Changing a minibinder against a Lar family restriction alleviation protein, one variant at a time

The target is a restriction alleviation protein of the Lar family from Acutalibacter.

Target sequence: MVELKSCPFCGGKAVVKTSSNSVDHCGLFSQLHSVSCSKCGATTSKTYKSEFRRDIDGFHVIHDGYEEAATDWNRRATE
Starting minibinder: SLHHKFKGLSLSTMRLIQFIINMVKQLAEEVPMSDEQREAIIEAAESLPEIHNDPKLFDEFVEMIREVARDHPEKFEELFELLEELKRARQ

Predicted structure:
């Protein structure tokens, strides 16, 4: 739900960069996220982890690293 | 941006679709395929917020994935499981 603000340095489009996709044998899905500008490469210095679990009842958010990364980026954009 | 395309979706469905998009992009870099196939599966994956509730368009997307997965089926096992989960989340 959090919208990414434009890059504070060049006005370029911000994107979430995701890496380290992993799935374990117990159904835990994880990823690492940062936000960067698609034009100039400015980026959050910290990466944020998401954790999700898939079970018979569905796909569940355990920890939402997307929200954290977006919030970090948007805080910098207002500075 | 993609955030407006998620309007009306639960957080879980939104994060599932986002996970699927990122897996498709990762597999598109790792698995041999034509440039046309690579561009097509990425574009289709990015349209999932709009198309996942359309059975015909969703099934066409799954078939596109099956085609590129032909020679590397084990690399796509988790992606197919998540696509089935997204199908179950369909309203």
């Amino acid at each position: 739900m959090v919208e990414l603000k434009s890059c504070p340095f060049c006005g370029g489009k911000a994107v979430v960069k995701t890496s380290s996709n992993s799935v374990d044998h117990c159904g835990l899905f994880s990823q690492l996220h940062s936000v960067s500008c698609s034009k100039c490469g400015a980026t959050t210095s910290k990466t944020y982890k998401s954790e999700f679990r898939r079970d018979i009842d569905g796909f569940h958010v355990i920890h939402d690293g997307y929200e954290e990364a977006a919030t970090d980026w948007n805080r910098r954009a207002t500075e | 941006s993609l955030h407006h395309k998620f309007k009306g979706l639960s957080l879980s469905t939104m994060r599932l679709i986002q996970f699927i998009i990122n897996m498709v992009k990762q597999l598109a870099e790792e698995v041999p395929m034509s440039d046309e196939q690579r561009e097509a599966i990425i574009e289709a994956a990015e349209s999932l917020p709009e198309i996942h509730n359309d059975p015909k368009l969703f099934d066409e997307f799954v078939e596109m994935i099956r085609e590129v997965a032909r020679d590397h089926p084990e690399k796509f096992e988790e992606l197919f499981e998540l696509l089935e989960e997204l199908k179950r989340a369909r309203q």

The structures here are computed, and so is every verdict on binding, which rests on how a structure prediction model scored the interface; nothing was measured.

1. The first variant carried R88Y, near the end of the binder's helix 5. In the starting design, which served as the baseline, R88 sat close to the target's R54, two positive charges facing each other. Predicted binding was essentially unchanged, so the baseline stayed as it was. Y88 removed the like-charge pairing but made no steady contact with the target. Losing a mild repulsion without gaining a partner may simply add up to very little.

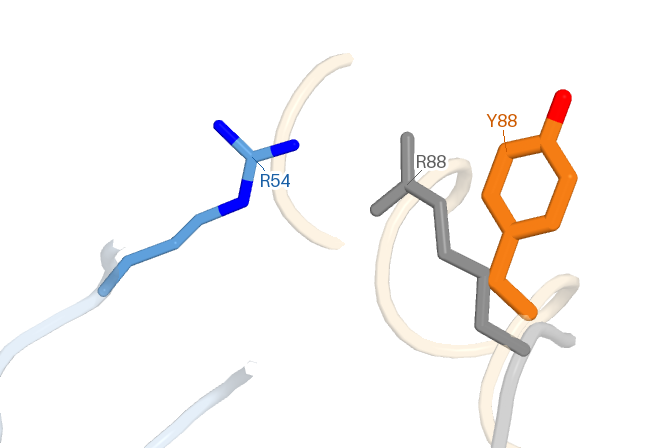
R88Y near the target's R54, with the old side chain in gray, the new one in orange and the target in blue. Only one of the repeated predictions is pictured each time, with dashes for its possible hydrogen bonds; the discussion ignores those that don't recur across predictions.

2. The next variant tested H3Q, in helix 1 at the start of the binder. H3 packed against the target's E3, in the loop at the target's own N-terminus. The variant ranked level with the baseline, which was kept. Q3 touched the target's M1 as well as E3, and its side chain hydrogen-bonded to the backbone of V2 and L4. Those extra contacts brought no predicted gain, and the contacts themselves don't explain why.

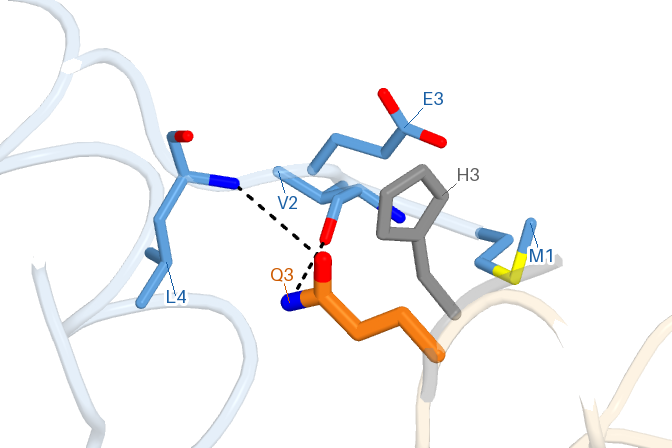
H3Q beside the target's M1, V2, E3 and L4.

3. Two mutations came together here: L16I in helix 2 and L82E in helix 5. Both leucines lay against the target's F59, and L82 also touched F29. The calculation strongly disfavored the pair, and the starting design remained the baseline. The model no longer placed either new side chain with any confidence, so there are no new contacts to read. A charged glutamate is a poor match for two phenylalanines, which may be part of the trouble, but the pair can't show how much each mutation cost.

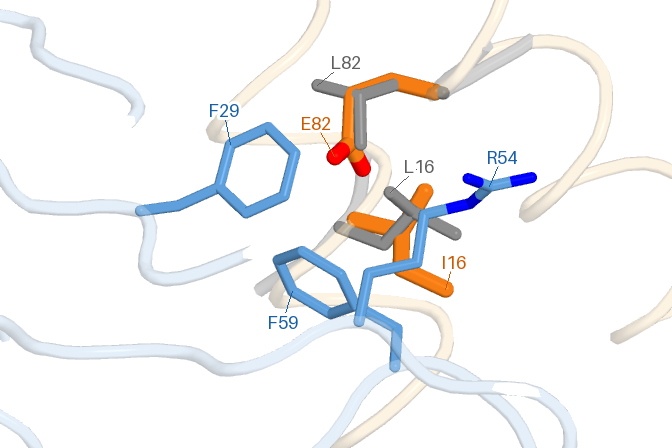
L16I and L82E, laid onto the earlier design's pose, with the target's F29, R54 and F59.

4. This variant joined R15I, in the middle of helix 2, with L82M in helix 5. R15 did two jobs: it packed along the target's F52, V61, D64 and Y66, and it formed salt bridges with D64 and E67. L82 again covered F29 and F59. Predicted affinity fell sharply, and the baseline did not move. No reliable placement came back for either residue. Isoleucine can't pair with the target's two acids, a likely handicap, though L82M may share the blame.

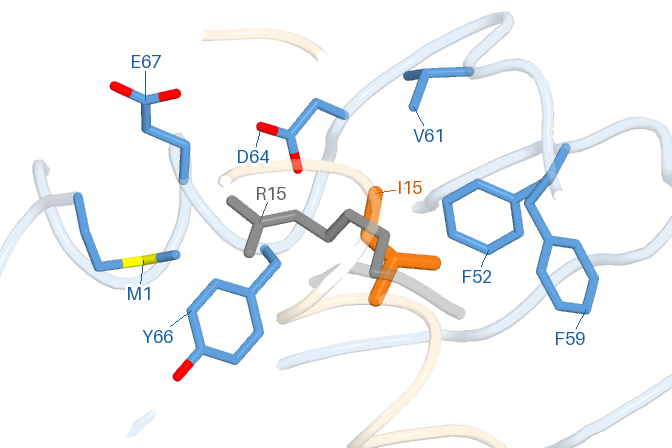
R15I with the target's M1, F52, F59, V61, D64, Y66 and E67.

5. H3Y and L82F were made together, one at each end of the binder. H3 packed on the target's E3, and L82 on F29 and F59. Predicted binding improved, and this variant became the new baseline, carrying both mutations forward. Y3 now packed on M1 and E3, while F82 reached F29, F59 and R54. Elsewhere, F19 added contact with F59, and N22 hydrogen-bonded to N21 and to the backbone of S19. In exchange, E85 lost its salt bridge with R54, and Q26 its hydrogen bond to N21. An aromatic ring at 82 seems well suited to a patch containing two phenylalanines, but with two mutations at once, the gain can't yet be assigned.

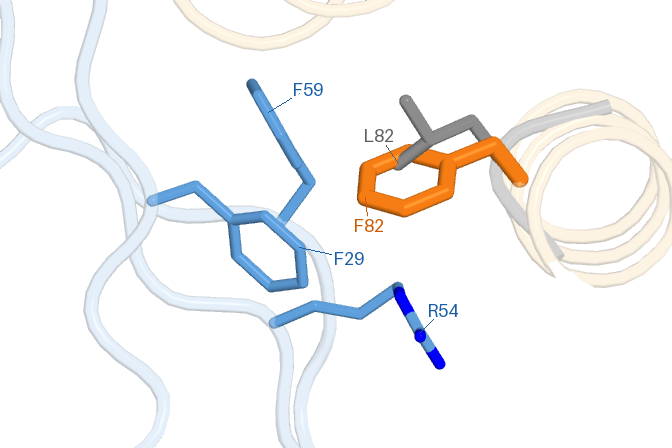
L82F against the target's F29, R54 and F59.

6. Helix 2 took both mutations in this variant, Q18Y and Q26I. In the new baseline, Q18 packed on the target's Y66, while Q26 rested on S20 and hydrogen-bonded to the backbone of N21. The pair ranked far lower, so the baseline held. Y18 did touch both M1 and Y66, and I26 lay against T18, S19 and N21. However, R15 lost its packing on F52 and Y66, and L11 its contact with V61. One plausible cost is that isoleucine can't hydrogen-bond through its side chain beside this polar loop, but the two mutations weren't separated.

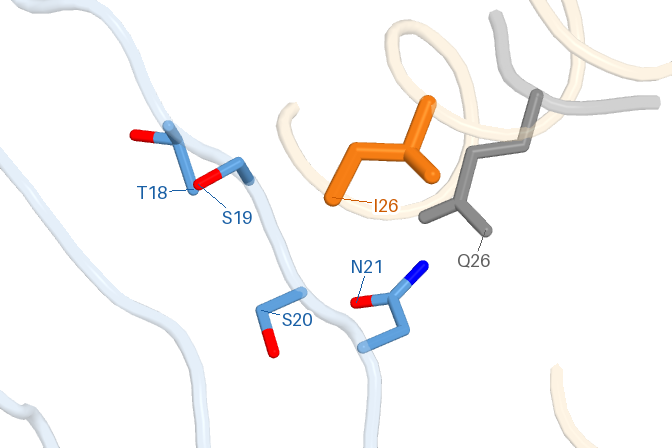
Q26I beside the target's T18, S19, S20 and N21.

7. Here F19Y in helix 2 was paired with F82H in helix 5. F19 was the more buried in target contacts, touching N21, F29, Q31, F52 and F59, while F82 packed on F29, R54 and F59. The calculation came out heavily against the variant, which left the baseline in place. Neither replacement was positioned with confidence. Both mutations bring polar atoms to a largely aromatic surface, which may not be welcome there, but the result belongs to the pair.

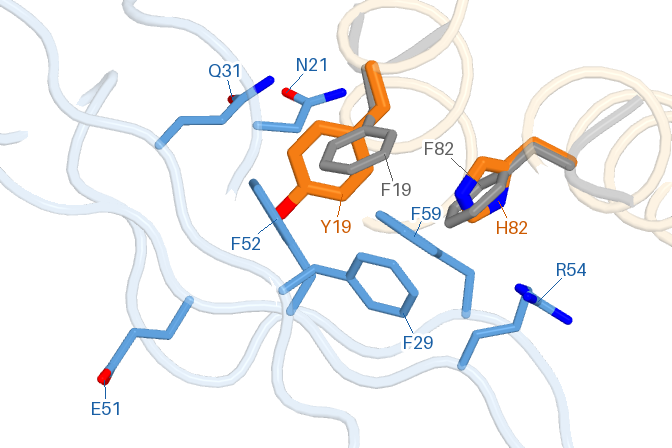
F19Y and F82H, laid onto the earlier design's pose, with the target's N21, F29, Q31, E51, F52, R54 and F59.

8. F19I changed the same helix 2 position alone. The phenylalanine it replaced spanned N21, F29, Q31, F52 and F59 on the target. Predicted affinity dropped by a large margin, and F19 was retained. The model gave no dependable position for I19. Because this was a single mutation, the loss can be tied to it: isoleucine is greasy too, but it is smaller and has no ring, so it probably can't cover the same aromatic patch.

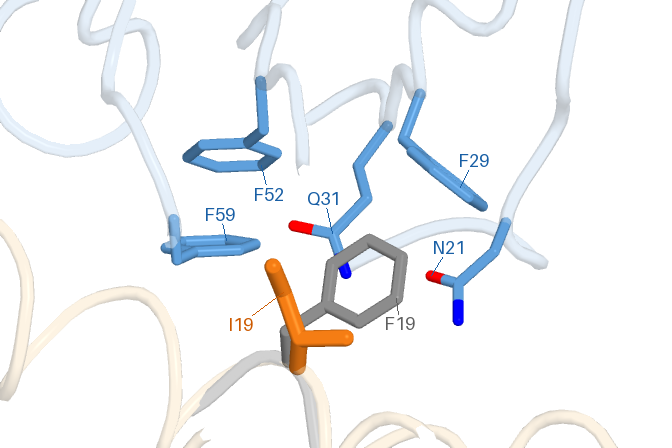
F19I, laid onto the earlier design's pose, with the target's N21, F29, Q31, F52 and F59.

9. R15F in helix 2 was combined with E78Q in helix 5. In the baseline, R15 packed on the target's F52, V61 and Y66 and formed a salt bridge with D64, whereas E78 made only slight contact with F29. The variant was expected to bind far more weakly, and the baseline carried on unchanged. Neither new side chain settled into a trusted position. Phenylalanine could in principle suit F52 and Y66, but it can't answer the charge of D64, which may matter more. E78Q can't be ruled out as a contributor.

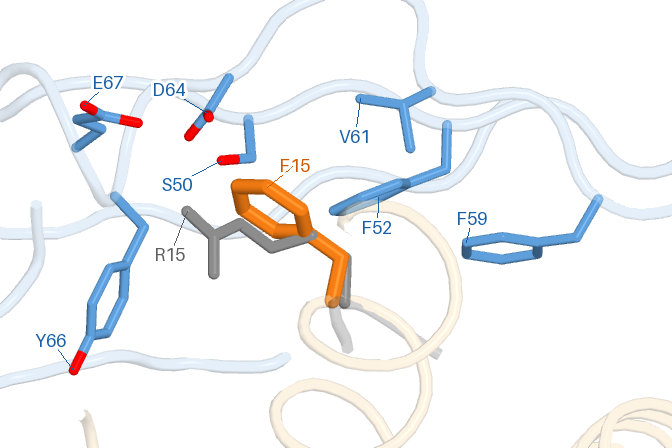
R15F with the target's S50, F52, F59, V61, D64, Y66 and E67.

10. Y3H put the original histidine back in helix 1 while leaving F82 in place. Y3 had packed on the target's M1 and E3. There was no real change in predicted binding, and Y3 stayed in the baseline. H3 packed on E3 and hydrogen-bonded to the backbone of M1, and E78 picked up packing on F29. This variant differs from the starting design only by L82F, yet it ranked level with the improved baseline. That suggests L82F accounts for most of the gain the two mutations made together.

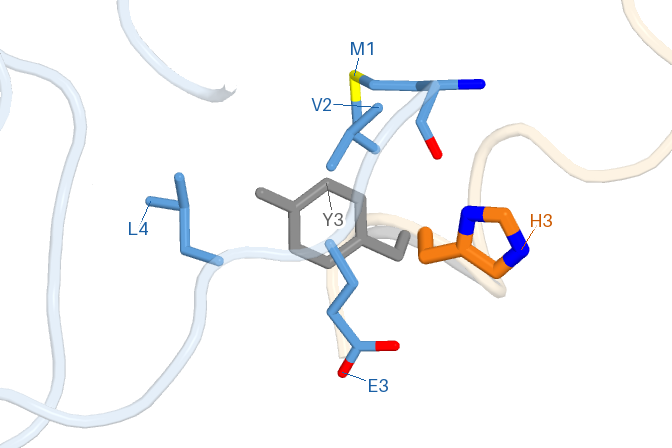
Y3H beside the target's M1, V2, E3 and L4.

11. E85R reversed a charge in helix 5. E85 had packed on the target's R54 and G58, with its side chain hydrogen-bonded to the backbone of F59. The calculation favored the mutation, and the baseline now included R85. The new arginine kept its packing on R54 and G58 and hydrogen-bonded to the backbone of D55. It also sat near the like charge of R54, which would normally count against it. Around it, E78 formed a salt bridge with R54, E81 kept only packing there, and L11 lost V61. Perhaps E78 offsets the added positive charge, but the contacts don't fully account for the gain.

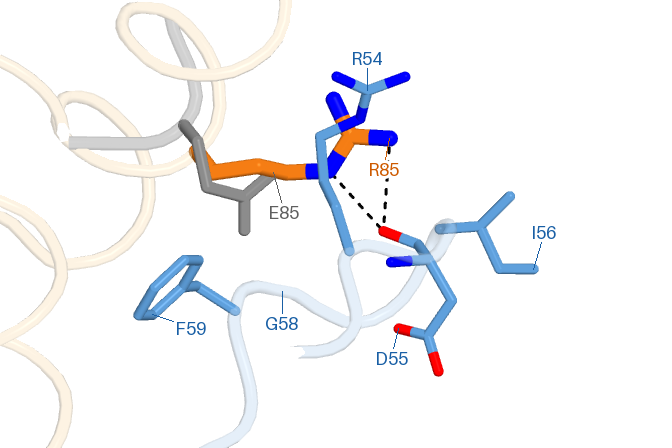
E85R near the target's R54, D55, I56, G58 and F59.

12. I21V trimmed a helix 2 side chain that had no steady contact with the target. The variant ranked about the same as the baseline, which kept I21. V21 made no steady target contact either, although E78 gained packing on F29. A small change between two greasy residues away from the interface would be expected to matter little.

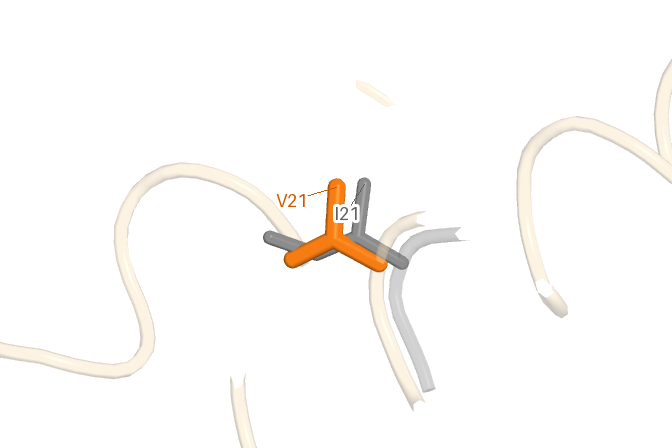
I21V, with no target residue close enough to be drawn.

13. F82M tested helix 5's aromatic position by itself. F82 packed on the target's F29, R54 and F59. Predicted binding was greatly reduced, and the phenylalanine stayed. M82 could not be placed confidently. Methionine is greasy but flexible and lacks a ring, so it is probably a weaker partner for the two phenylalanines. As a single mutation, this ties the loss directly to position 82.

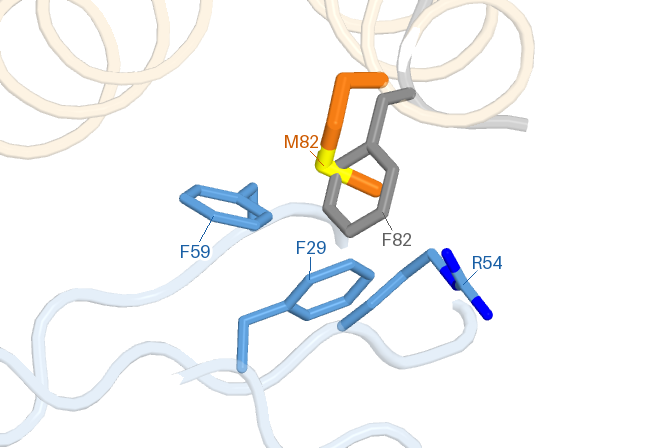
F82M against the target's F29, R54 and F59.

14. Y3E introduced a negative charge at the start of helix 1, where Y3 had packed on the target's M1 and E3. The score barely moved, and the baseline was left alone. The binder's new glutamate packed on M1 only, and the binder's F6 gained contact with M1 as well. Placing an acid near the target's own E3 might have been costly, but no penalty appeared, perhaps because little depends on this edge.

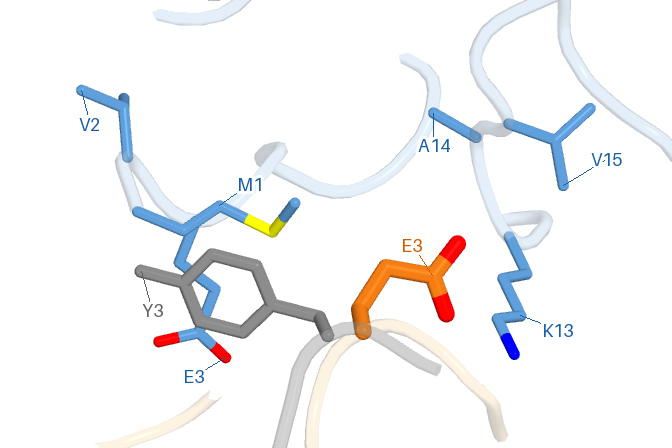
Y3E with the target's M1, V2, E3, K13, A14 and V15.

15. L16I returned, this time as the only mutation. L16, in helix 2, packed on the target's F59. The variant ranked far below the baseline, and leucine was kept. Once more, the model offered no reliable placement for I16. The two side chains match in size and greasiness, but isoleucine branches closer to the backbone, so the likely problem is shape. In this baseline at least, L16I is enough to cause a large predicted loss without any help from L82E.

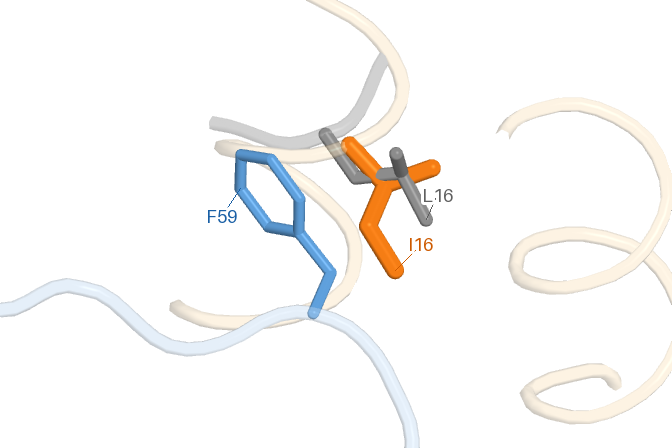
L16I, laid onto the earlier design's pose, with the target's F59.

16. The last variant combined Y3I in helix 1 with R15L in helix 2. Y3 packed on the target's M1 and E3; R15 packed on F52, V61 and Y66 and formed salt bridges with D64 and E67. Predicted affinity fell steeply, and neither mutation was adopted. No trustworthy position emerged for either residue. Leucine can't replace arginine's charge next to two acids, which is the likelier cause given how freely position 3 had accepted other residues, but Y3I was never tested alone.

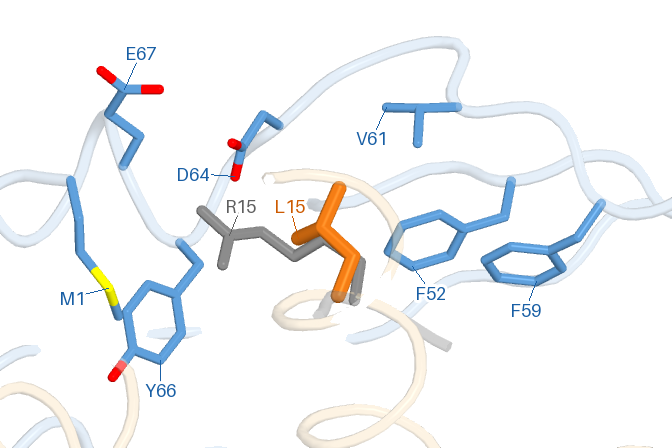
R15L with the target's M1, F52, F59, V61, D64, Y66 and E67.

The best design overall is the baseline left standing after the last variant. It differs from the starting design by H3Y, L82F and E85R, and it ranks far higher in the calculation.

Final minibinder: SLYHKFKGLSLSTMRLIQFIINMVKQLAEEVPMSDEQREAIIEAAESLPEIHNDPKLFDEFVEMIREVARDHPEKFEELFEFLERLKRARQ

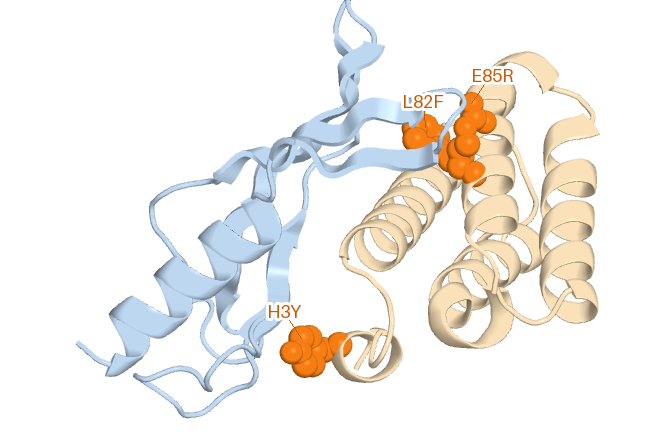
The whole final complex, with the target in pale blue, the binder in pale orange and the changed side chains as orange spheres.

What this target seems to want from a binder is, first, a well-fitted greasy core. The predictions favor phenylalanine at binder positions 19 and 82, where the rings cover the target's F29 and F59, with F19 also reaching F52. Isoleucine at 19 and methionine at 82 each failed alone, and leucine at 82 appears to be a workable second best. Polar or charged replacements at these positions also did badly, though only in pairs. Position 16 wants leucine against F59, and even isoleucine was heavily penalized.

Next to that core, the target's D64 and E67 call for a positive charge. R15 supplies it while also packing on F52, V61 and Y66. Isoleucine, phenylalanine and leucine there all came with large predicted losses, each alongside a second mutation, so the case for arginine is strong but not isolated. Near the target's polar loop around N21, keeping Q18 and Q26 is the safer choice, though which of their replacements did the harm is unknown.

Around the target's R54, simple charge matching is an unreliable guide: arginine at 85 was favored over glutamate, with E78 and E81 close by. The edges are more forgiving. Position 3 accepted histidine, glutamine, tyrosine and glutamate with little difference, and R88Y and I21V changed almost nothing. The predictions therefore favor protecting F19, F82, L16 and R15, and trying bolder changes at the rim.